The starting design was a 63-residue minibinder, modelled as one long helix followed by three strands, and it was posed against a DsbA family oxidoreductase from Pseudomonadota; the target sequence used may be a single domain of that protein. DsbA enzymes are best known for introducing disulfide bonds into other proteins. Every structure and every outcome described here came from computer prediction, and no binding was measured in an assay.

Target sequence: MNMLAFSPAPVVVEIIYDLVCPWCYIGTRRLLRMMRRRPDIDMAVEWRPFLLNPDMPRAGMTRSAYIQRKFGAEDRARRLFATITDLGRSEDIAFRFDLIRTTPSSVDAHRLVHFAAGFDRAEVVASAIFKAYFCEGQDIGAYDVLLRIGEAAGLPMAETRTFLAGDVATDLVHADNLRAHRLGINGAPCFILGRRHAIAGAQEPEVLECLLNVAIFDLSMSDAD

Starting design: MTEEERIELNFEMFAEAMKKVFKVKKLDVKNKLIVNEENGKPFPIYGYDLFDKKGNLVKRVPS

Predicted starting complex, target first:
């Protein structure tokens, strides 16, 4: 029995992420691998939206317009994506940036992850959205794409259709984005363990485990006693 | 224990754990306090630099 067994609450793992961020796909995959190596630790994951493009139109923009706006030079973007593609192979991610034709708003995709959390399906849905976008080039801003993902993840079909057709949780997505910036977090991914220990970037599982162990140690110190 | 002492102890815990993971001759661990505007309590964001045996920078994670 470890010292955490005396705590009534799990170690909270906040994932500050965007679904159009390829480093978030890699970083989330690495975090989940670390968590699977520590089944002895009770952890609760919170999926906290970060919006790389908070002003993205609902319809999105063409991929080429986005690349020009974000990078200024298509050659620089190509080299970066090649590097990410190579790294993705080590995480069993078959990146296909060449299939992406639209850079979408990720707001509705984040709404679906939020909805799925109520059915203990947030991880399944987030993973499926990342794959649909980065590996299959699907428009994750589109209702029919998100509905299919939710249905395949086992979400109740009638409720999912109604949720996606409306605007519930739109304000929560934007509020979480503003919250990340108020914390001084200006990029994604970022991981906050135990509410008090943050690290930026798609860190290797071993580094994330170091931070987990710090969070456990910190929680074991009895401030209330 | 003061909050500053708690932050320092946790930083040293992180630094020691990182040394075991990387087993490199030189590892420069650092943190920066970020302010939680919602509750006013600062907390650390950690970073590190890794160097090879020749002293060349291999990896940089800014705090």

In the predicted complex, the binder's helix lay along a largely nonpolar surface formed by target helices. Its Leu9, Met13, Phe14, Ala17 and Met18 faced the target's Val207, Cys210, Leu211, Val214, Phe217 and Met221. Near the start of the helix, binder Glu3 formed a salt bridge with target Arg196, and binder Arg6 formed one with target Asp218. The binder's second strand ran beside a target strand, where the backbones of Pro44 and Tyr46 both hydrogen-bonded to the backbone of target Ala198. On either side of Pro44, Phe43 rested on target Leu183, Ile192 and Arg196, while Tyr46 hydrogen-bonded to target His197. The first strand made lighter contacts, with Ile34 against target Leu183 and Glu37 against target Arg182. Mutations were tried one at a time, each on the current lead, which at the outset was this design.

The first variant carried glutamine in place of Glu38, on the binder's first strand. It was flagged as probably indistinguishable from the current lead, so Glu38 was kept. The glutamate had only grazed target Arg179, and the glutamine made no steady contact with the target. Glutamine is close to glutamate in size but carries no charge; with so little contact at stake, the loss of that charge probably mattered little here.

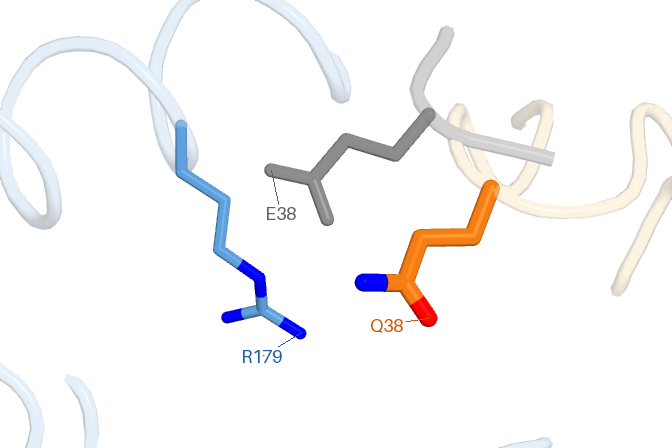
Glutamine in place of Glu38, with the old side chain in gray, the new one in orange and target Arg179 in blue. Only one of the repeated predictions is pictured each time, with dashes for its possible hydrogen bonds; the text counts only contacts that most of the models share.

The next variant placed leucine in place of Asn10, on the target-facing side of the helix. Its interface was predicted to be better than that of the current lead, and the mutation was carried forward. Asn10 had packed on target His197, Val214 and Asp218 and had hydrogen-bonded to Asp218. Leu10 gave up that hydrogen bond, kept the three packing contacts and added target Met221. A plausible reason is that a nonpolar side chain suited the neighboring valine and methionine better than a polar amide did. Small changes also appeared on the second strand, where Phe43 gained target Ala198, Pro44 gained Arg196 and Tyr48 gained Gln203, while Glu37 lost its packing on Arg182.

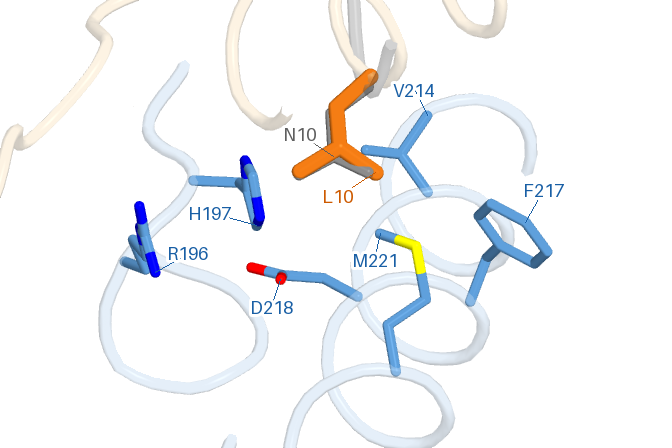
Leucine in place of Asn10, shown with target Arg196, His197, Val214, Phe217, Asp218 and Met221.

Tryptophan in place of Glu37, on the first strand, came next. Once it was adopted, the binder was expected to bind the target as before, and the lead kept its glutamate. Glu37 had barely reached target Arg182, whereas Trp37 packed on it. Elsewhere, Phe14 lost its contact with target Val214 and Tyr48 its contact with Gln203. The large aromatic ring did gain surface on the arginine, but perhaps too little to count.

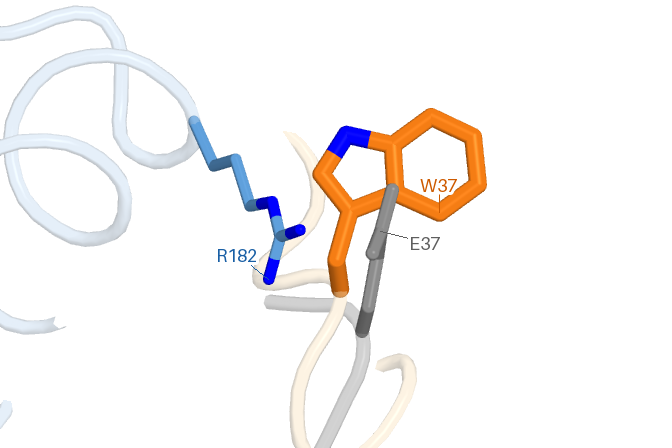
Tryptophan in place of Glu37, shown with target Arg182.

The same position was then given alanine in place of Glu37. For predicted binding to the target this mutation was neutral, and the lead again stayed as it was. Ala37 also packed on target Arg182, Arg6 picked up a contact with target Ser222, and Phe14 again lost Val214. Since a large aromatic side chain and a very small one were both predicted to be neutral, side-chain size at position 37 seemed to have little influence in this lead.

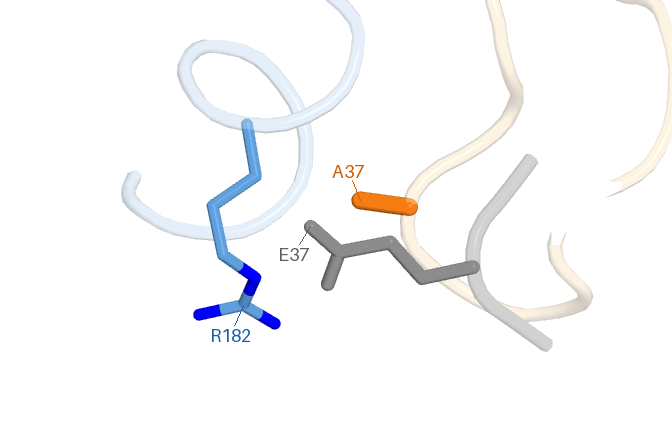
Alanine in place of Glu37, shown with target Arg182.

Attention then moved to the second strand, with leucine in place of Pro44. With this mutation the modelled hold of the binder on the target tightened, and Leu44 became part of the current lead. Pro44 had packed on target Arg196 and paired through its backbone with Ala198. Leu44 kept both contacts and added a backbone-to-backbone hydrogen bond with Arg196. Proline lacks the backbone N–H that other residues bring to strand pairing, so removing it probably allowed the fuller pairing. The prediction improved even though Leu9 lost its contact with target Met221 and Phe14 its contact with Val214.

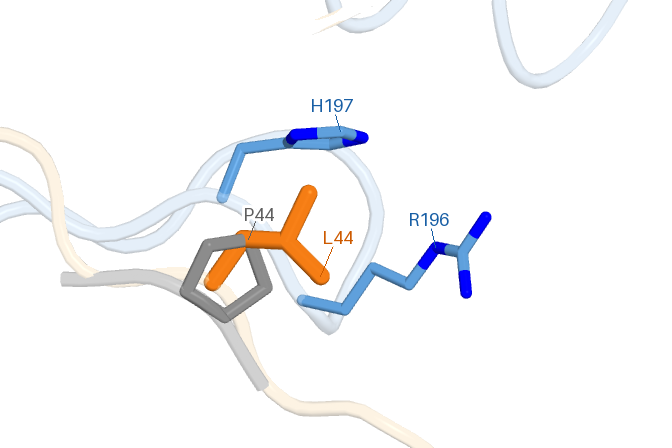
Leucine in place of Pro44, shown with target Arg196 and His197.

Proline in place of Glu38 returned to the first strand. This variant was flagged as probably looser than the current lead, and Glu38 was retained. In this lead Glu38 had formed a salt bridge with target Arg182; Pro38 made no steady contact at all. Ile34 also lost target Leu183 and Leu44 its packing on Arg196, while Lys41 moved close to Arg196, a residue of like charge, and hydrogen-bonded to Ser222. Because glutamine had been tolerated at this position in an earlier lead, the lost charge may not be the whole story; proline's rigid ring, poorly suited to a strand, is a likely contributor.

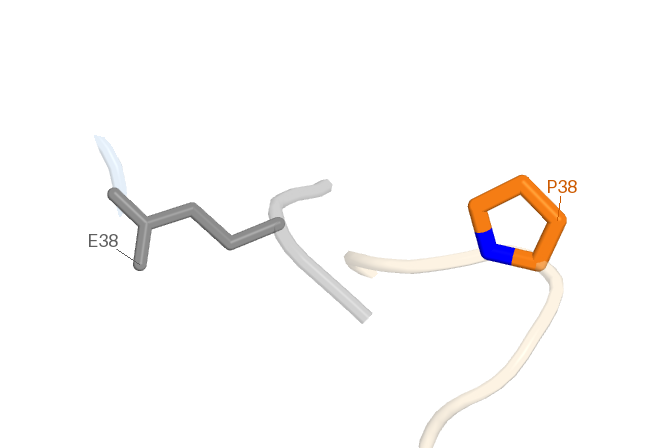
Proline in place of Glu38, with the old binder laid onto the new pose; no target residue lies close enough to be drawn.

The next variant had arginine in place of Asn36, also on the first strand. Its interface was predicted to be better than that of the current lead, and Arg36 was carried forward. Asn36 had only packed on target Leu183. The side chain of Arg36 hydrogen-bonded to the backbone of both Arg182 and Leu183. The longer side chain, rich in hydrogen-bonding groups, probably made these contacts possible. Around it, Phe14 regained target Val214, Glu38 packed on Leu183 and Phe43 reached Ile185, while Ile34 lost Leu183 and Leu44 lost its packing on Arg196.

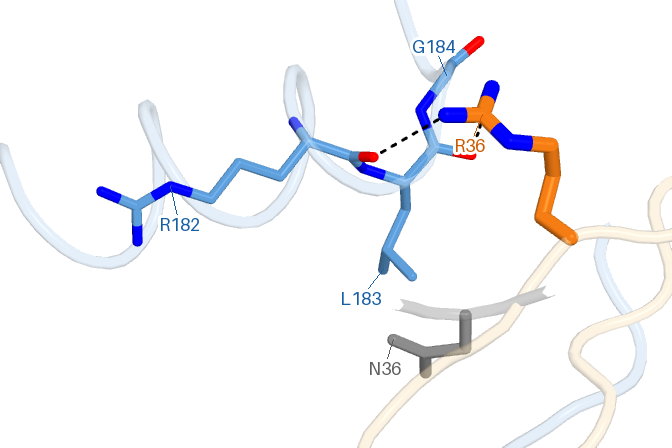
Arginine in place of Asn36, with the old binder laid onto the new pose and target Arg182, Leu183 and Gly184 drawn.

Leucine in place of Ile45 was a subtle change on the second strand. Once it was adopted, the binder was predicted to bind the target as before, so Ile45 stayed. The isoleucine had lightly touched target Leu183, Gly184 and Ala198, and the leucine packed on Gly184 alone. Arg36 lost its hydrogen bond to the backbone of Leu183. The two side chains are isomers, equal in size and both nonpolar, which fits a result with no clear difference.

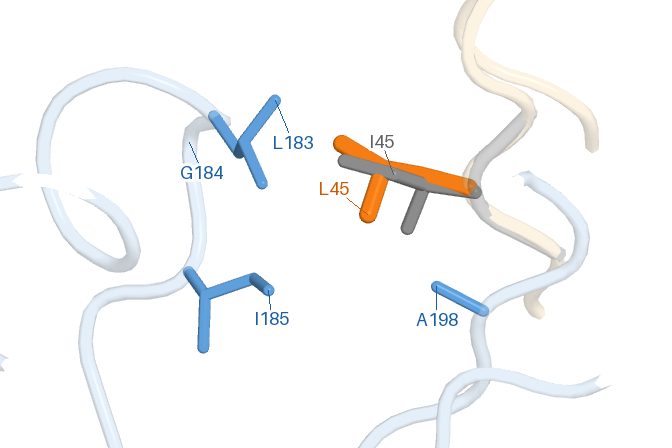
Leucine in place of Ile45, shown with target Leu183, Gly184, Ile185 and Ala198.

On the helix, phenylalanine was then put in place of Met18. For predicted binding to the target this was detrimental, and the lead kept its methionine. Met18 had packed on both Val207 and Cys210 of the target; Phe18 kept Val207 but lost Cys210. Tyr48 also let go of target Ile199, although Arg36 gained packing on Leu183. The likeliest reading is that the stiff aromatic ring fitted this spot less well than the flexible, slender methionine.

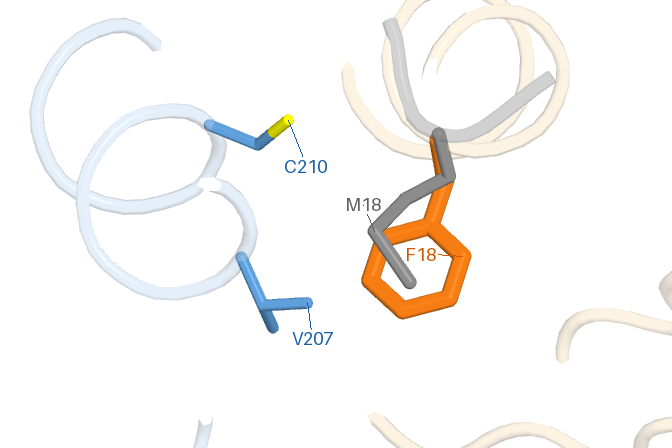
Phenylalanine in place of Met18, shown with target Val207 and Cys210.

One turn back along the helix, glycine was tried in place of Ala17. With this mutation the modelled hold on the target was unchanged, and Ala17 was kept. Alanine had packed on target Cys210, and glycine, having no side chain beyond a hydrogen, only grazed it. The methyl group was so small that its removal probably cost little contact.

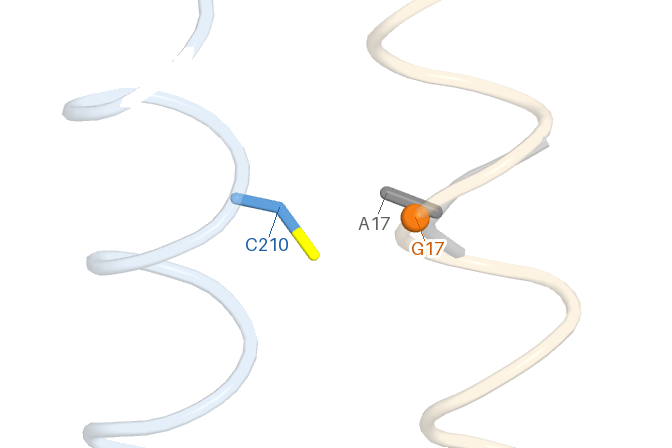
Glycine in place of Ala17, shown with target Cys210.

Arginine in place of Glu38 reversed the charge at that first-strand position. The variant was flagged as probably indistinguishable from the current lead, which kept the glutamate. Glu38 had by now formed a salt bridge with target Arg179 and packed on Leu183. Arg38 still packed on Leu183, but it formed a salt bridge with target Glu14 instead and hydrogen-bonded to the backbone of Arg195. It also sat near three target residues of like charge, Arg48, Arg179 and Arg195, and Arg36 lost its hydrogen bond to the backbone of Leu183. The new attractions may simply have offset the new repulsions.

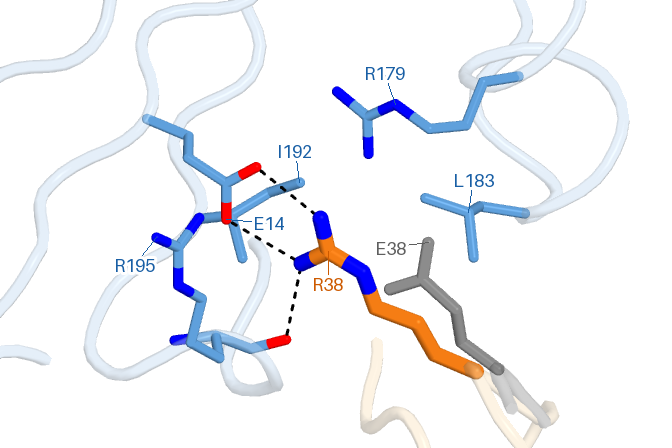
Arginine in place of Glu38, shown with target Glu14, Arg179, Leu183, Ile192 and Arg195.

Alanine in place of Lys25, toward the far end of the helix, tested a residue outside the contact surface. Its interface was predicted to be equal to that of the current lead, and the lysine was left in place. Neither side chain made a steady contact with the target, which is probably why removing the charge had no visible effect.

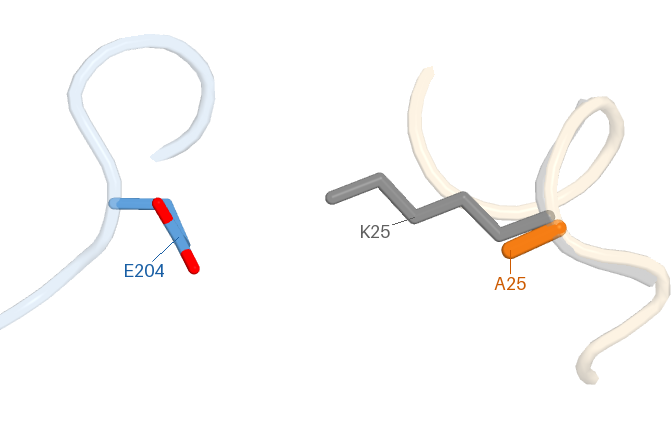
Alanine in place of Lys25, shown with target Glu204.

Asparagine in place of Leu10 restored the original residue at that position, now with Leu44 and Arg36 present. Once it was adopted, the binder was expected to bind the target as before, and Leu10 remained in the lead. Asn10 recovered its hydrogen bond to target Asp218 and its packing on His197, but gave up Met221. Arg36 also lost its hydrogen bond to the backbone of Leu183. The polar and nonpolar contacts seemed to balance in this context, so the earlier advantage of leucine should not be taken as fixed.

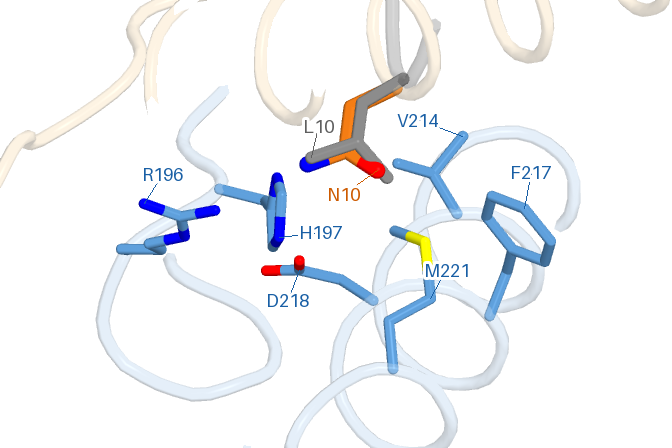
Asparagine in place of Leu10, shown with target Arg196, His197, Val214, Phe217, Asp218 and Met221.

Phenylalanine in place of Tyr48, on the second strand, removed a single hydroxyl group. For predicted binding to the target the mutation was neutral, and Tyr48 was kept. Both side chains packed on target Ile199 and Gln203; only the hydrogen bond to Gln203 disappeared. The shared aromatic ring probably supplied most of what this position offered.

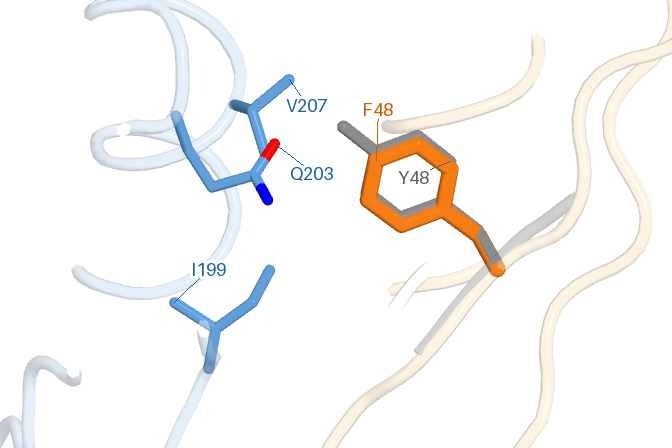
Phenylalanine in place of Tyr48, shown with target Ile199, Gln203 and Val207.

Leucine in place of Phe14, at the center of the helix's contact surface, followed. With this mutation the modelled hold on the target was unchanged, and the lead kept Phe14. Both side chains packed on the same three target residues, Cys210, Leu211 and Val214. This nonpolar patch apparently accepted either a ring or a branched chain.

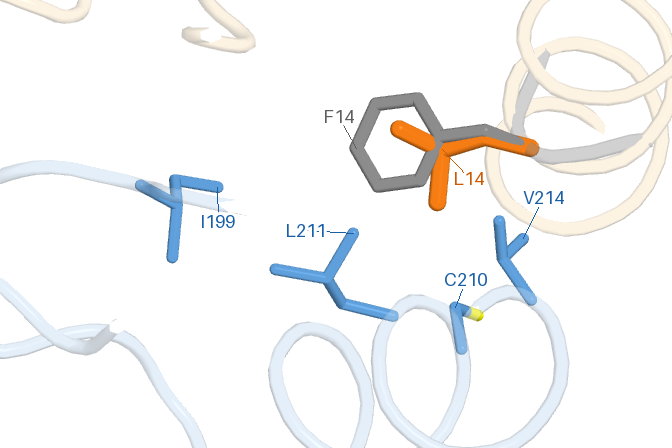
Leucine in place of Phe14, shown with target Ile199, Cys210, Leu211 and Val214.

Valine in place of Phe43 trimmed a large side chain on the second strand. The variant was flagged as probably indistinguishable from the current lead, and the phenylalanine stayed. Phe43 had packed on target Leu183, Ile185, Ile192, Arg196 and Ala198, whereas Val43 held only Leu183 and Arg196. Arg36 lost both of its backbone hydrogen bonds, though it gained packing on Leu183, and Tyr48 lost Ile199. So many lost contacts would suggest a weaker interface, and the contacts do not explain why none was predicted.

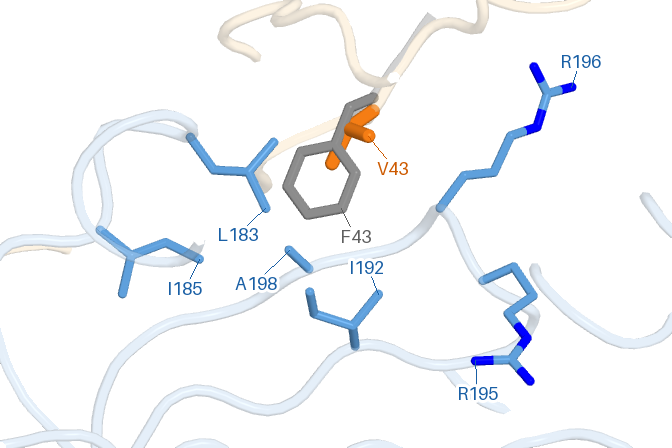
Valine in place of Phe43, shown with target Leu183, Ile185, Ile192, Arg195, Arg196 and Ala198.

Aspartate in place of Glu3, near the start of the helix, kept the negative charge on a shorter side chain. Its interface was predicted to be equal to that of the current lead, which retained Glu3. The glutamate's salt bridge with target Arg196 was lost, probably because aspartate is shorter, and Asp3 made no steady contact. Leu9 gained Met221 and Lys41 packed on Arg196, which may have made up for the loss.

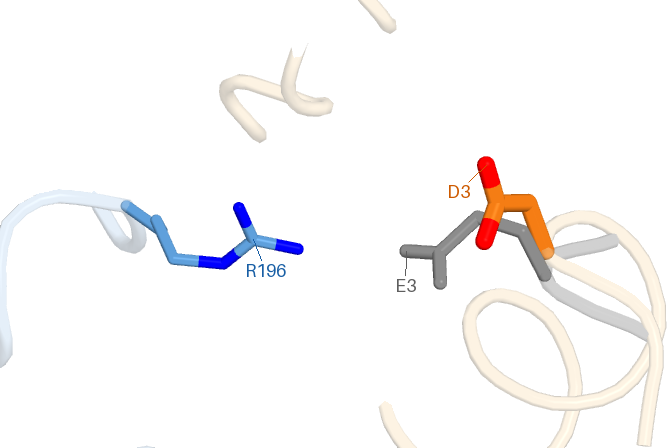
Aspartate in place of Glu3, shown with target Arg196.

The last variant put aspartate in place of Glu37. Once it was adopted, the binder was predicted to bind the target more loosely, and Glu37 stayed. Glu37 had barely touched target Leu183, and Asp37 made no steady contact. Farther away, Glu3 lost its salt bridge with Arg196, Leu10 exchanged Met221 for Phe217, and Met13 lost Asn213, while Val35 gained Leu183. The contacts do not settle the cause: Glu37 had contributed little, and losing the Glu3 salt bridge had been neutral in the preceding variant.

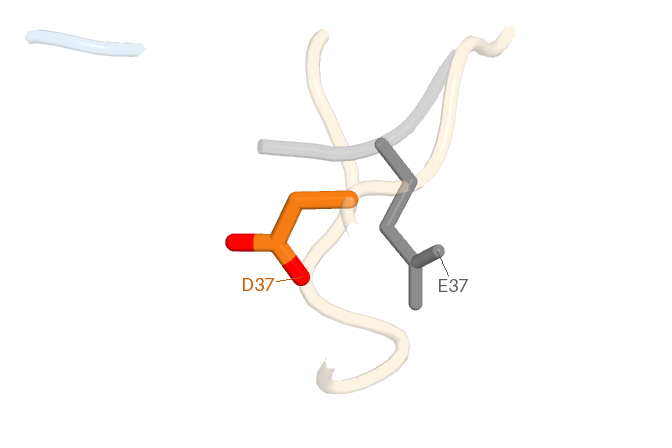
Aspartate in place of Glu37; no target residue lies close enough to be drawn.

The best design overall was therefore the lead carrying Leu10, Leu44 and Arg36. It was predicted to bind far better than the starting design, and its modelled interface was a confident one.

Final design: MTEEERIELLFEMFAEAMKKVFKVKKLDVKNKLIVREENGKPFLIYGYDLFDKKGNLVKRVPS

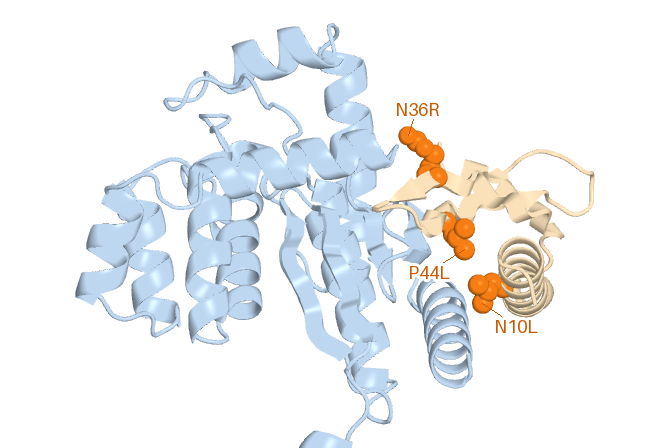
The whole final complex, with the target in pale blue, the binder in pale orange and the side chains that differ from the start, Leu10, Arg36 and Leu44, as orange spheres.

Taken together, the predictions favored a binder that laid a nonpolar helix face on the target's Val207, Cys210, Leu211, Val214, Phe217 and Met221. Leu9, Met13, Phe14 and Met18 carried much of that face. Position 14 accepted phenylalanine or leucine, but position 18 favored flexible methionine over phenylalanine. At position 10, leucine helped when first introduced, yet asparagine did as well in the later lead, so a nonpolar residue there was a reasonable choice rather than a firm requirement.

Along the target strand at Arg196 to Ala198, the predictions favored a binder strand free to pair through its backbone, with leucine preferred to proline at position 44. Tyr46 appeared to anchor this pairing but was never varied. An aromatic ring served at position 48 with or without its hydroxyl, and position 43 tolerated valine as well as phenylalanine. On the neighboring strand, a long side chain able to hydrogen-bond to the target's backbone, as arginine did, was favored at position 36.

The target's many arginines made acidic residues such as Glu3 and Glu38 sensible partners, but no single salt bridge proved essential in the predictions: position 38 tolerated glutamine and arginine, and position 3 tolerated aspartate. The choices to avoid were proline at position 38, phenylalanine at position 18 and, for reasons the contacts left open, aspartate at position 37.